# Nanobody design against a Caudoviricetes endonuclease

The target is an endonuclease, possibly a single domain of one, from the tailed viruses of the class Caudoviricetes. The site is a patch of helix, strand and loop that mixes charged and aromatic side chains.

Target sequence: MFSDSKSEQLPTWPECKDKPTSLPNCNEMMHGKLLFKPEPVSYVVEHKYNPDFLLMAPEGKLLVEVKGYFQESSEAAKYIWVRKSLPEGEELVFVFERPQTEFHWLKKRKDGTRQTMAEWADKNEFRWFTLESFKEQYFVAKE

Starting nanobody: DVQLVESGGGLVQPGGSLRLSCAASESDISDFAIAWYRQGPGEQRELVAVIMVGGRTIYADSVKGRFTISRDNAKNMVYLLMSNLRPEDTAVYYCNRQGGTPWGQGTQVTVSS

This is the structural model for those sequences.
Amino acid sequence: MFSDSKSEQLPTWPECKDKPTSLPNCNEMMHGKLLFKPEPVSYVVEHKYNPDFLLMAPEGKLLVEVKGYFQESSEAAKYIWVRKSLPEGEELVFVFERPQTEFHWLKKRKDGTRQTMAEWADKNEFRWFTLESFKEQYFVAKE
Amino acid sequence: DVQLVESGGGLVQPGGSLRLSCAASESDISDFAIAWYRQGPGEQRELVAVIMVGGRTIYADSVKGRFTISRDNAKNMVYLLMSNLRPEDTAVYYCNRQGGTPWGQGTQVTVSS
Repeated sequence: MFSDSKSEQLPTWPECKDKPTSLPNCNEMMHGKLLFKPEPVSYVVEHKYNPDFLLMAPEGKLLVEVKGYFQESSEAAKYIWVRKSLPEGEELVFVFERPQTEFHWLKKRKDGTRQTMAEWADKNEFRWFTLESFKEQYFVAKE
Repeated sequence: DVQLVESGGGLVQPGGSLRLSCAASESDISDFAIAWYRQGPGEQRELVAVIMVGGRTIYADSVKGRFTISRDNAKNMVYLLMSNLRPEDTAVYYCNRQGGTPWGQGTQVTVSS
């Protein structure tokens, strides 16, 4: 078998489609021009997020999400990606209706509790409020 | 049960500096985002700065470049270094954790010539 003739006169891609039963065989015939299972490439899927509210605060533009509960772990992960995508001067914050609500998909810890929404926000470095503390911070009239 | 105590306030001339301290006694401060607030005479309490659990900081626009919030988890402390102080920085300064403990007594900062 003369491998040098395969290297120097490699068939074009269309010729491989008509003959080989698999791509590995075609790669061998196209030696040096066709790479089997090359390095992966990244691709992007654009998603849009609409916050419940927008607030212009003294510290910048706040995207405000009012939440009672996360339905599943993928929803929690979405907010981390939203924050990563925000330009400087913008911040995603939460207003939790019940911040001590436990995530139902998580296993209990040794003390019999599960991570709460507030603990999740603390760990992931989101600012969060109750409705009352949010109103106190941004909407209470001057004394 | 988390108790945060503010200290380090005082009287200072414009352009001066002070460092405020926020001490915790009963809980590991490293578990919480900690913020400084201030309330001037007749004014609403306003956010000054936040330091998150991982060390990321947030500042009100009025103090950016002049104030620095920091934490020392080994000493269970959060600090606010205030530089280039102006008369409008005069206020009672409070620290509080995210999620709200009762407000402390605060520490008075007065900037006056």

All structures and binding effects here are computed, not measured. Numbering runs sequentially along each chain and follows no antibody scheme.

In the starting model, the binder's CDR2 lies against target E125 to R127, and its CDR3 reaches target D122 and W128. Framework residues meet target P58, E59 and Q137. Each variant is built on the working design, the best one so far, and compared with it. All changes are in the binder.

## R56->H, I58->V, G99->T

These changes are likely to be detrimental to binding. Binder R56 sits near the like-charged target R83, I58 packs on target E59 and R127, and G99 grazes target W128. Histidine should ease the repulsion while valine offers less packing surface, but the variant has no reliable pose in which to check either.

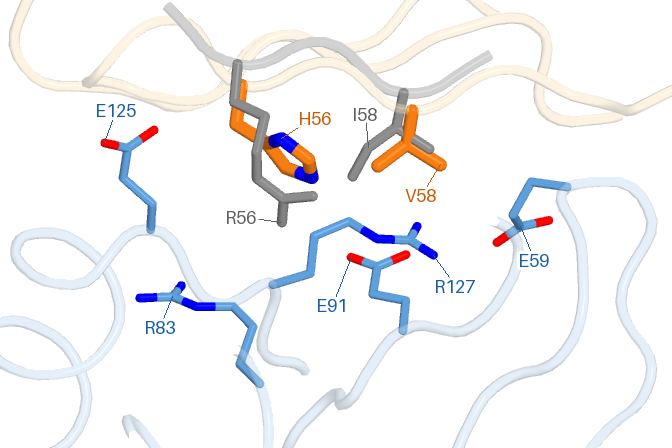
I58->V and R56->H near target E59, R83 and R127, with old side chains gray, new ones orange and target residues blue. Dashes in these pictures mark polar contacts in a single prediction; only those that persist from model to model count as bonds in the text.

## M52->T, G54->S, I58->G, Q98->F

Predicted binding strength is lower than for the working design. Binder M52 lies across target E125 to R127, and the G54 backbone hydrogen-bonds to target E125. Binder Q98 bonds to target D122 and the backbone of F126 and W128. The variant shortens two packing side chains and removes that amide, and its placement is uncertain.

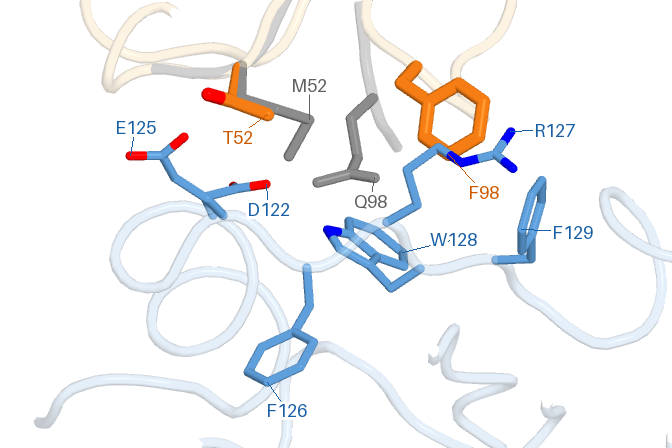
Q98->F and M52->T, overlaid on the earlier pose, near target D122 and E125 to F129.

## Q98->L

In this binder, Q98->L reduces predicted binding, and no dependable pose emerges. Leucine is close to glutamine in size but cannot make its side-chain hydrogen bonds. Since this is the only change, it suggests that CDR3 position 98 needs polar groups.

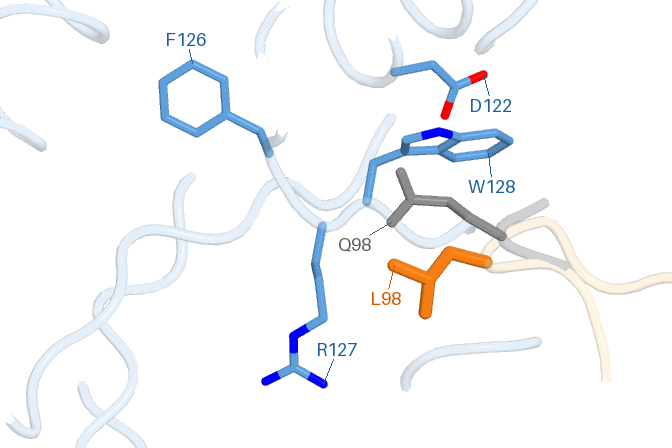
Q98->L, overlaid on the earlier pose, near target D122 and F126 to W128.

## V53->Y, R56->S, Y59->H, Q98->L

The modelled interaction suffers. Binder V53 only brushes target D122 and E125, as binder Y59 does target E59. The variant docks without confidence, and because Q98->L is unfavorable alone, little can be learned about the three CDR2 changes.

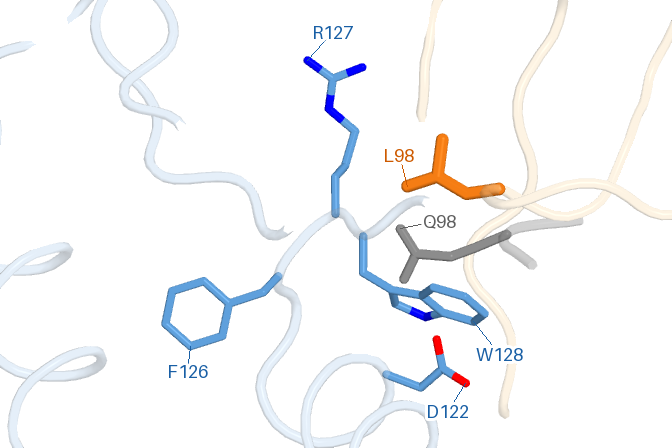
Q98->L, overlaid on the earlier pose, beside target D122, R127 and W128.

## R56->K, I58->T, Y59->L, G99->R

Relative to the working design, predicted binding deteriorates. Lysine keeps a positive charge near target R83, and threonine trims the side chain lying on target E59 and R127. The new contacts cannot be trusted, so the cause stays open.

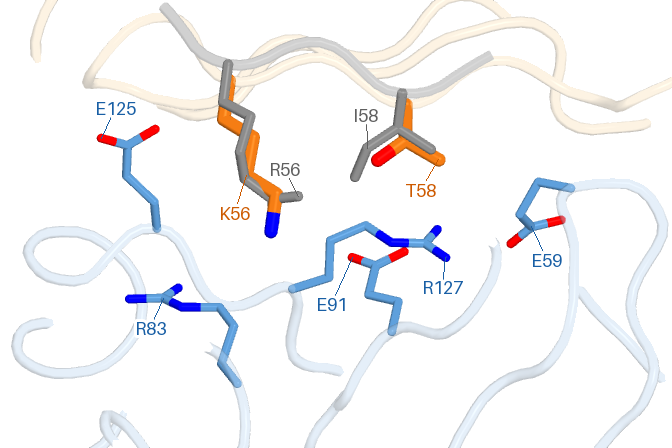
R56->K and I58->T near target E59, R83 and R127.

## R56->T, Y59->M, G99->D

The binder bearing these changes is predicted to underperform the working design. Threonine removes the charge beside target R83, and the other two changes alter marginal contacts. No convincing pose results, so relieving that repulsion appears insufficient in this combination.

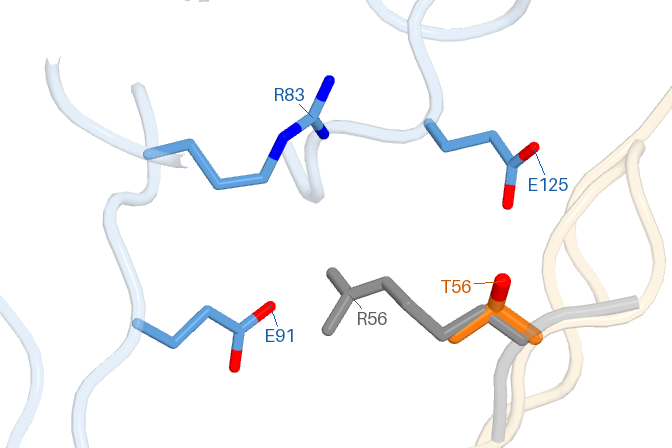
R56->T, overlaid on the earlier pose, near target R83, E91 and E125.

## M52->Y

This change is likely to weaken binding, and it leaves the pose unresolved. Flexible methionine can follow the surface of target E125, F126 and R127. A rigid, wider ring may fit that stretch less well.

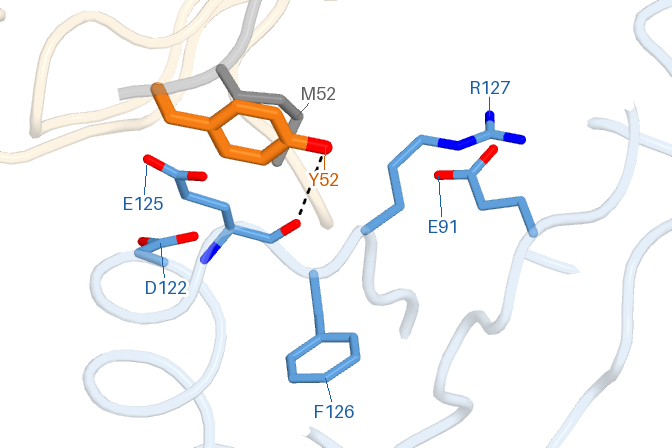
M52->Y beside target E125, F126 and R127.

## G55->K, I58->L, Y59->E, G99->H

Computed binding seems weaker than for the working design. Binder G55, at the edge of target E125, gains a long side chain, and binder position 59 becomes acidic near target E59. Repulsion between the acids is possible, but the model is too uncertain to single out any change.

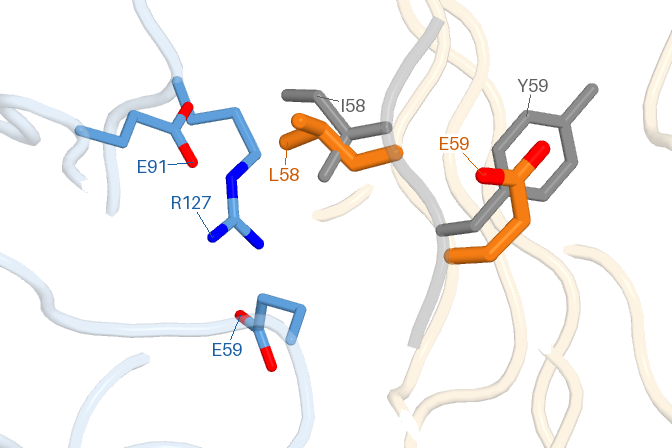
I58->L and Y59->E near target E59, E91 and R127.

## D31->R, Q98->D, G99->V

Together these changes reduce predicted binding. Binder D31, in CDR1, makes only glancing contact with target D122. Aspartate at binder position 98 is shorter than glutamine and cannot donate its hydrogen bonds. With three changes and no settled pose, its share of the loss is unknown.

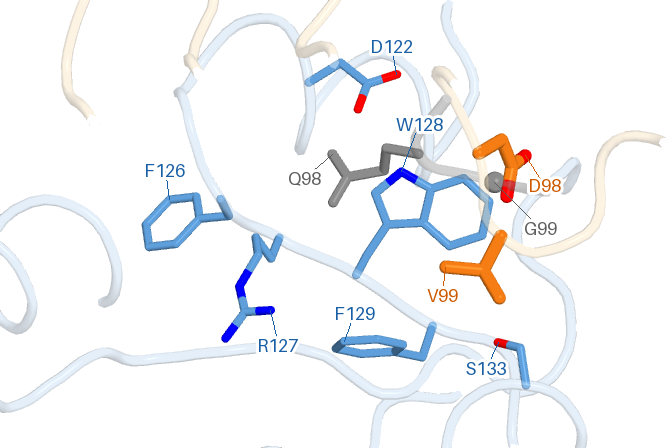
Q98->D and G99->V near target D122, R127, W128 and F129.

## M52->E, G54->L, G55->R

The predicted interaction with the target suffers. An acid replaces the methionine lying on target E125 to R127, and two CDR2 glycines become bulky. Lost packing or loop strain could contribute, but no credible pose is available to tell.

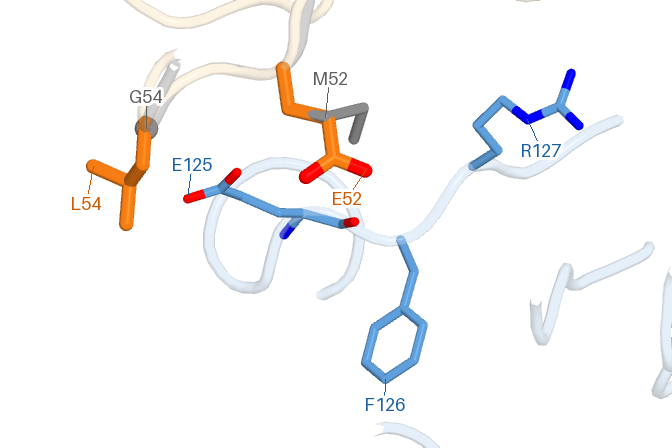
M52->E and G54->L, overlaid on the earlier pose, beside target E125 to R127.

## V53->T, G54->K, G99->H

Predicted binding improves, and this variant becomes the working design. Unlike valine, binder T53 has a hydroxyl, and it packs on target D122 and hydrogen-bonds to its backbone. Binder K54 keeps the backbone bond to target E125, packs on that residue and adds a bond to the target K123 backbone. Binder H99 rests on target W128, which glycine hardly reached.

Elsewhere, the binder's G55 backbone bonds to target E125 and its Q44 to the target A141 backbone, while its Q98 loses all its original hydrogen bonds. The gain belongs to the set, and G99->H also appears in an earlier variant that fares worse.

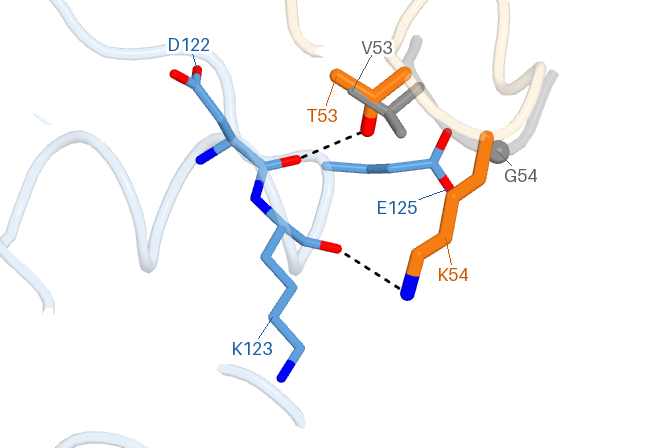
G54->K and V53->T against target D122, K123 and E125.

## K54->R, G55->S, Y59->R, H99->D

This variant is expected to underperform the working design. Binder R54 forms a salt bridge with target E125 but gives up the bond to the target K123 backbone. Binder positions 55, 59 and 99 keep similar contacts, and Y37 gains a bond to target Q137. However, binder R56 loses the salt bridge to target E91 and the bond to the target E125 backbone that it has in the working design. The losses may outweigh the new contacts.

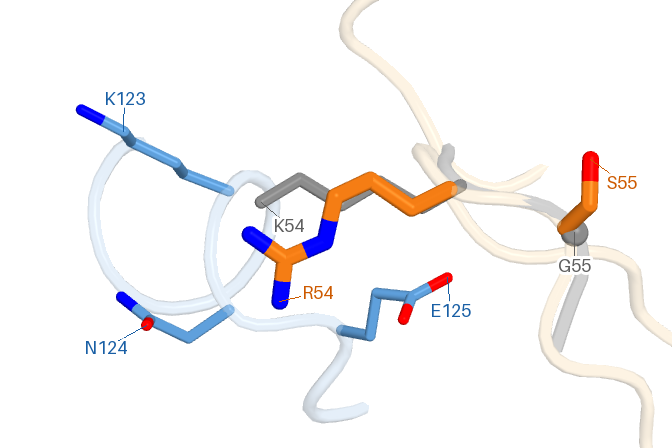
K54->R and G55->S near target K123, N124 and E125.

## Q98->E

Q98->E is likely to be highly beneficial for binding, and it is carried forward. In the working design, binder Q98 only skims target R127, F129, S133 and Q137. Glutamate forms a salt bridge with R127, packs on F129 and hydrogen-bonds to Q137, while its backbone bonds to S133. Binder Y37 also engages target Q137 and binder A60 packs on target P58, though binder Q44 loses its bond.

Glutamate adds charge while keeping glutamine's reach, which probably explains the gain. Leucine and phenylalanine lack the charge and aspartate is shorter, although those were tested on the starting design.

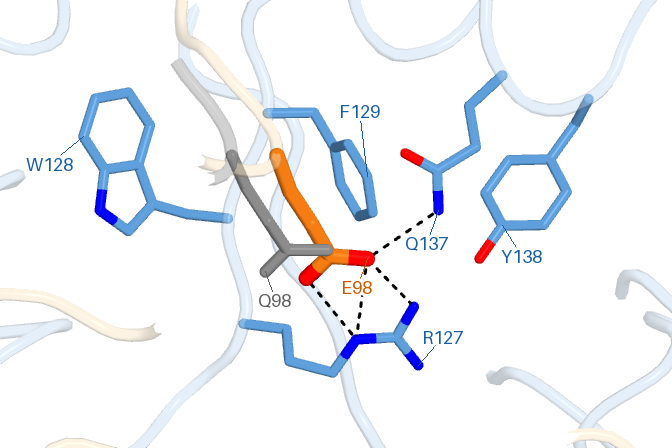
Q98->E among target R127, F129 and Q137.

## G55->I, I58->N, Y59->K, T101->S

Predicted binding strength is higher, making this the new working design. Binder I58 packs on target E59 and E91. Asparagine still packs on E59 and adds hydrogen bonds to its backbone and to E91, so an amide seems well suited to this acidic spot.

Binder I55 keeps the backbone bond to target E125, K59 remains peripheral, and S101, like the threonine, makes no lasting contact. Binder V50 gains packing on target R127. Binder R56 trades its E91 salt bridge and its bond to the E125 backbone for packing on target R83 and E125, and binder W103 loses a bond to target E136. I58->N has the clearest new contacts but is not tested alone.

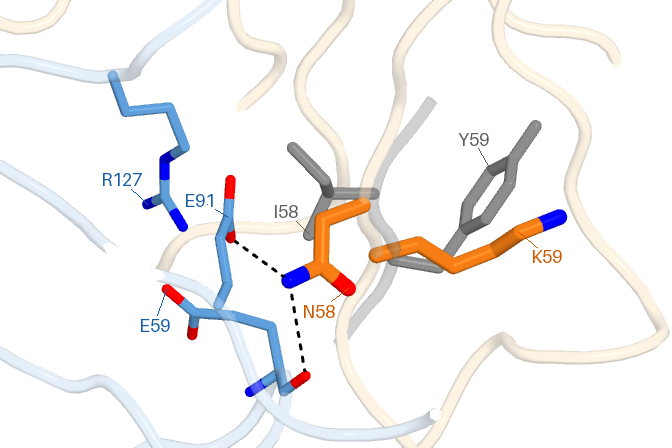
I58->N and Y59->K near target E59, E91 and R127.

## N58->W

In this binder, N58->W sharply reduces predicted binding. Tryptophan still hydrogen-bonds to target E91 and packs on E91 and R127, but it loses both contacts with target E59. Binder M52 gains packing on target F126, while binder L47 comes off target E59, V50 comes off target R127, and H99 loses a bond to the target W128 backbone. The large ring probably disturbs the surrounding fit.

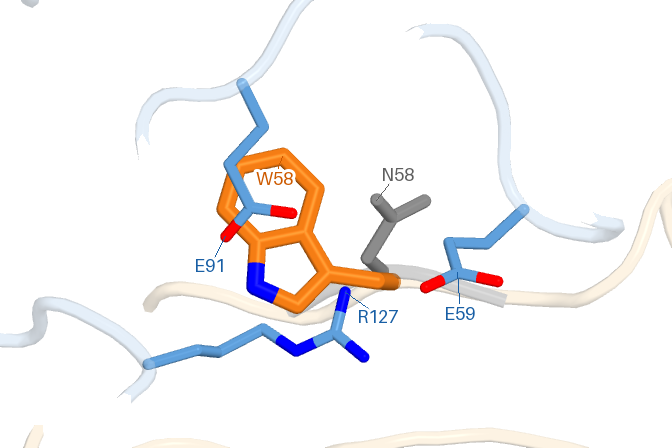
N58->W among target E59, E91 and R127.

## What the target wants from a binder

The best design carries V53->T, G54->K, G55->I, I58->N, Y59->K, Q98->E, G99->H and T101->S. It is predicted to bind far better than the start, with a confidently modelled interface.

Best design: DVQLVESGGGLVQPGGSLRLSCAASESDISDFAIAWYRQGPGEQRELVAVIMTKIRTNKADSVKGRFTISRDNAKNMVYLLMSNLRPEDTAVYYCNREHGSPWGQGTQVTVSS

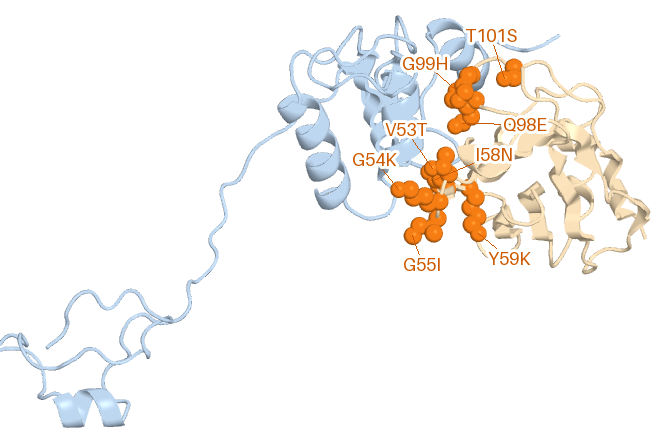
The whole final complex, with the target pale blue, the binder pale orange and side chains that differ from the start as orange spheres.

The predictions most clearly favor glutamate at binder position 98, paired with target R127. They also favor a compact amide at 58, between target E59 and E91, and flexible methionine at 52, lying on target E125 and R127. Binder T53, K54 and H99 are supported as a group: a hydroxyl and an amine for the backbone of target D122 and K123, and a ring for target W128. Backbone bonds from binder positions 54 to 56 hold target E125, while framework Y37, L47, A60 and D61 cover target Q137, E59 and P58.

The predictions argue against leucine at 98 and large aromatic rings at 52 or 58. Added charge pairs are no guarantee, since the variant with a salt bridge from binder R54 is predicted to bind less well.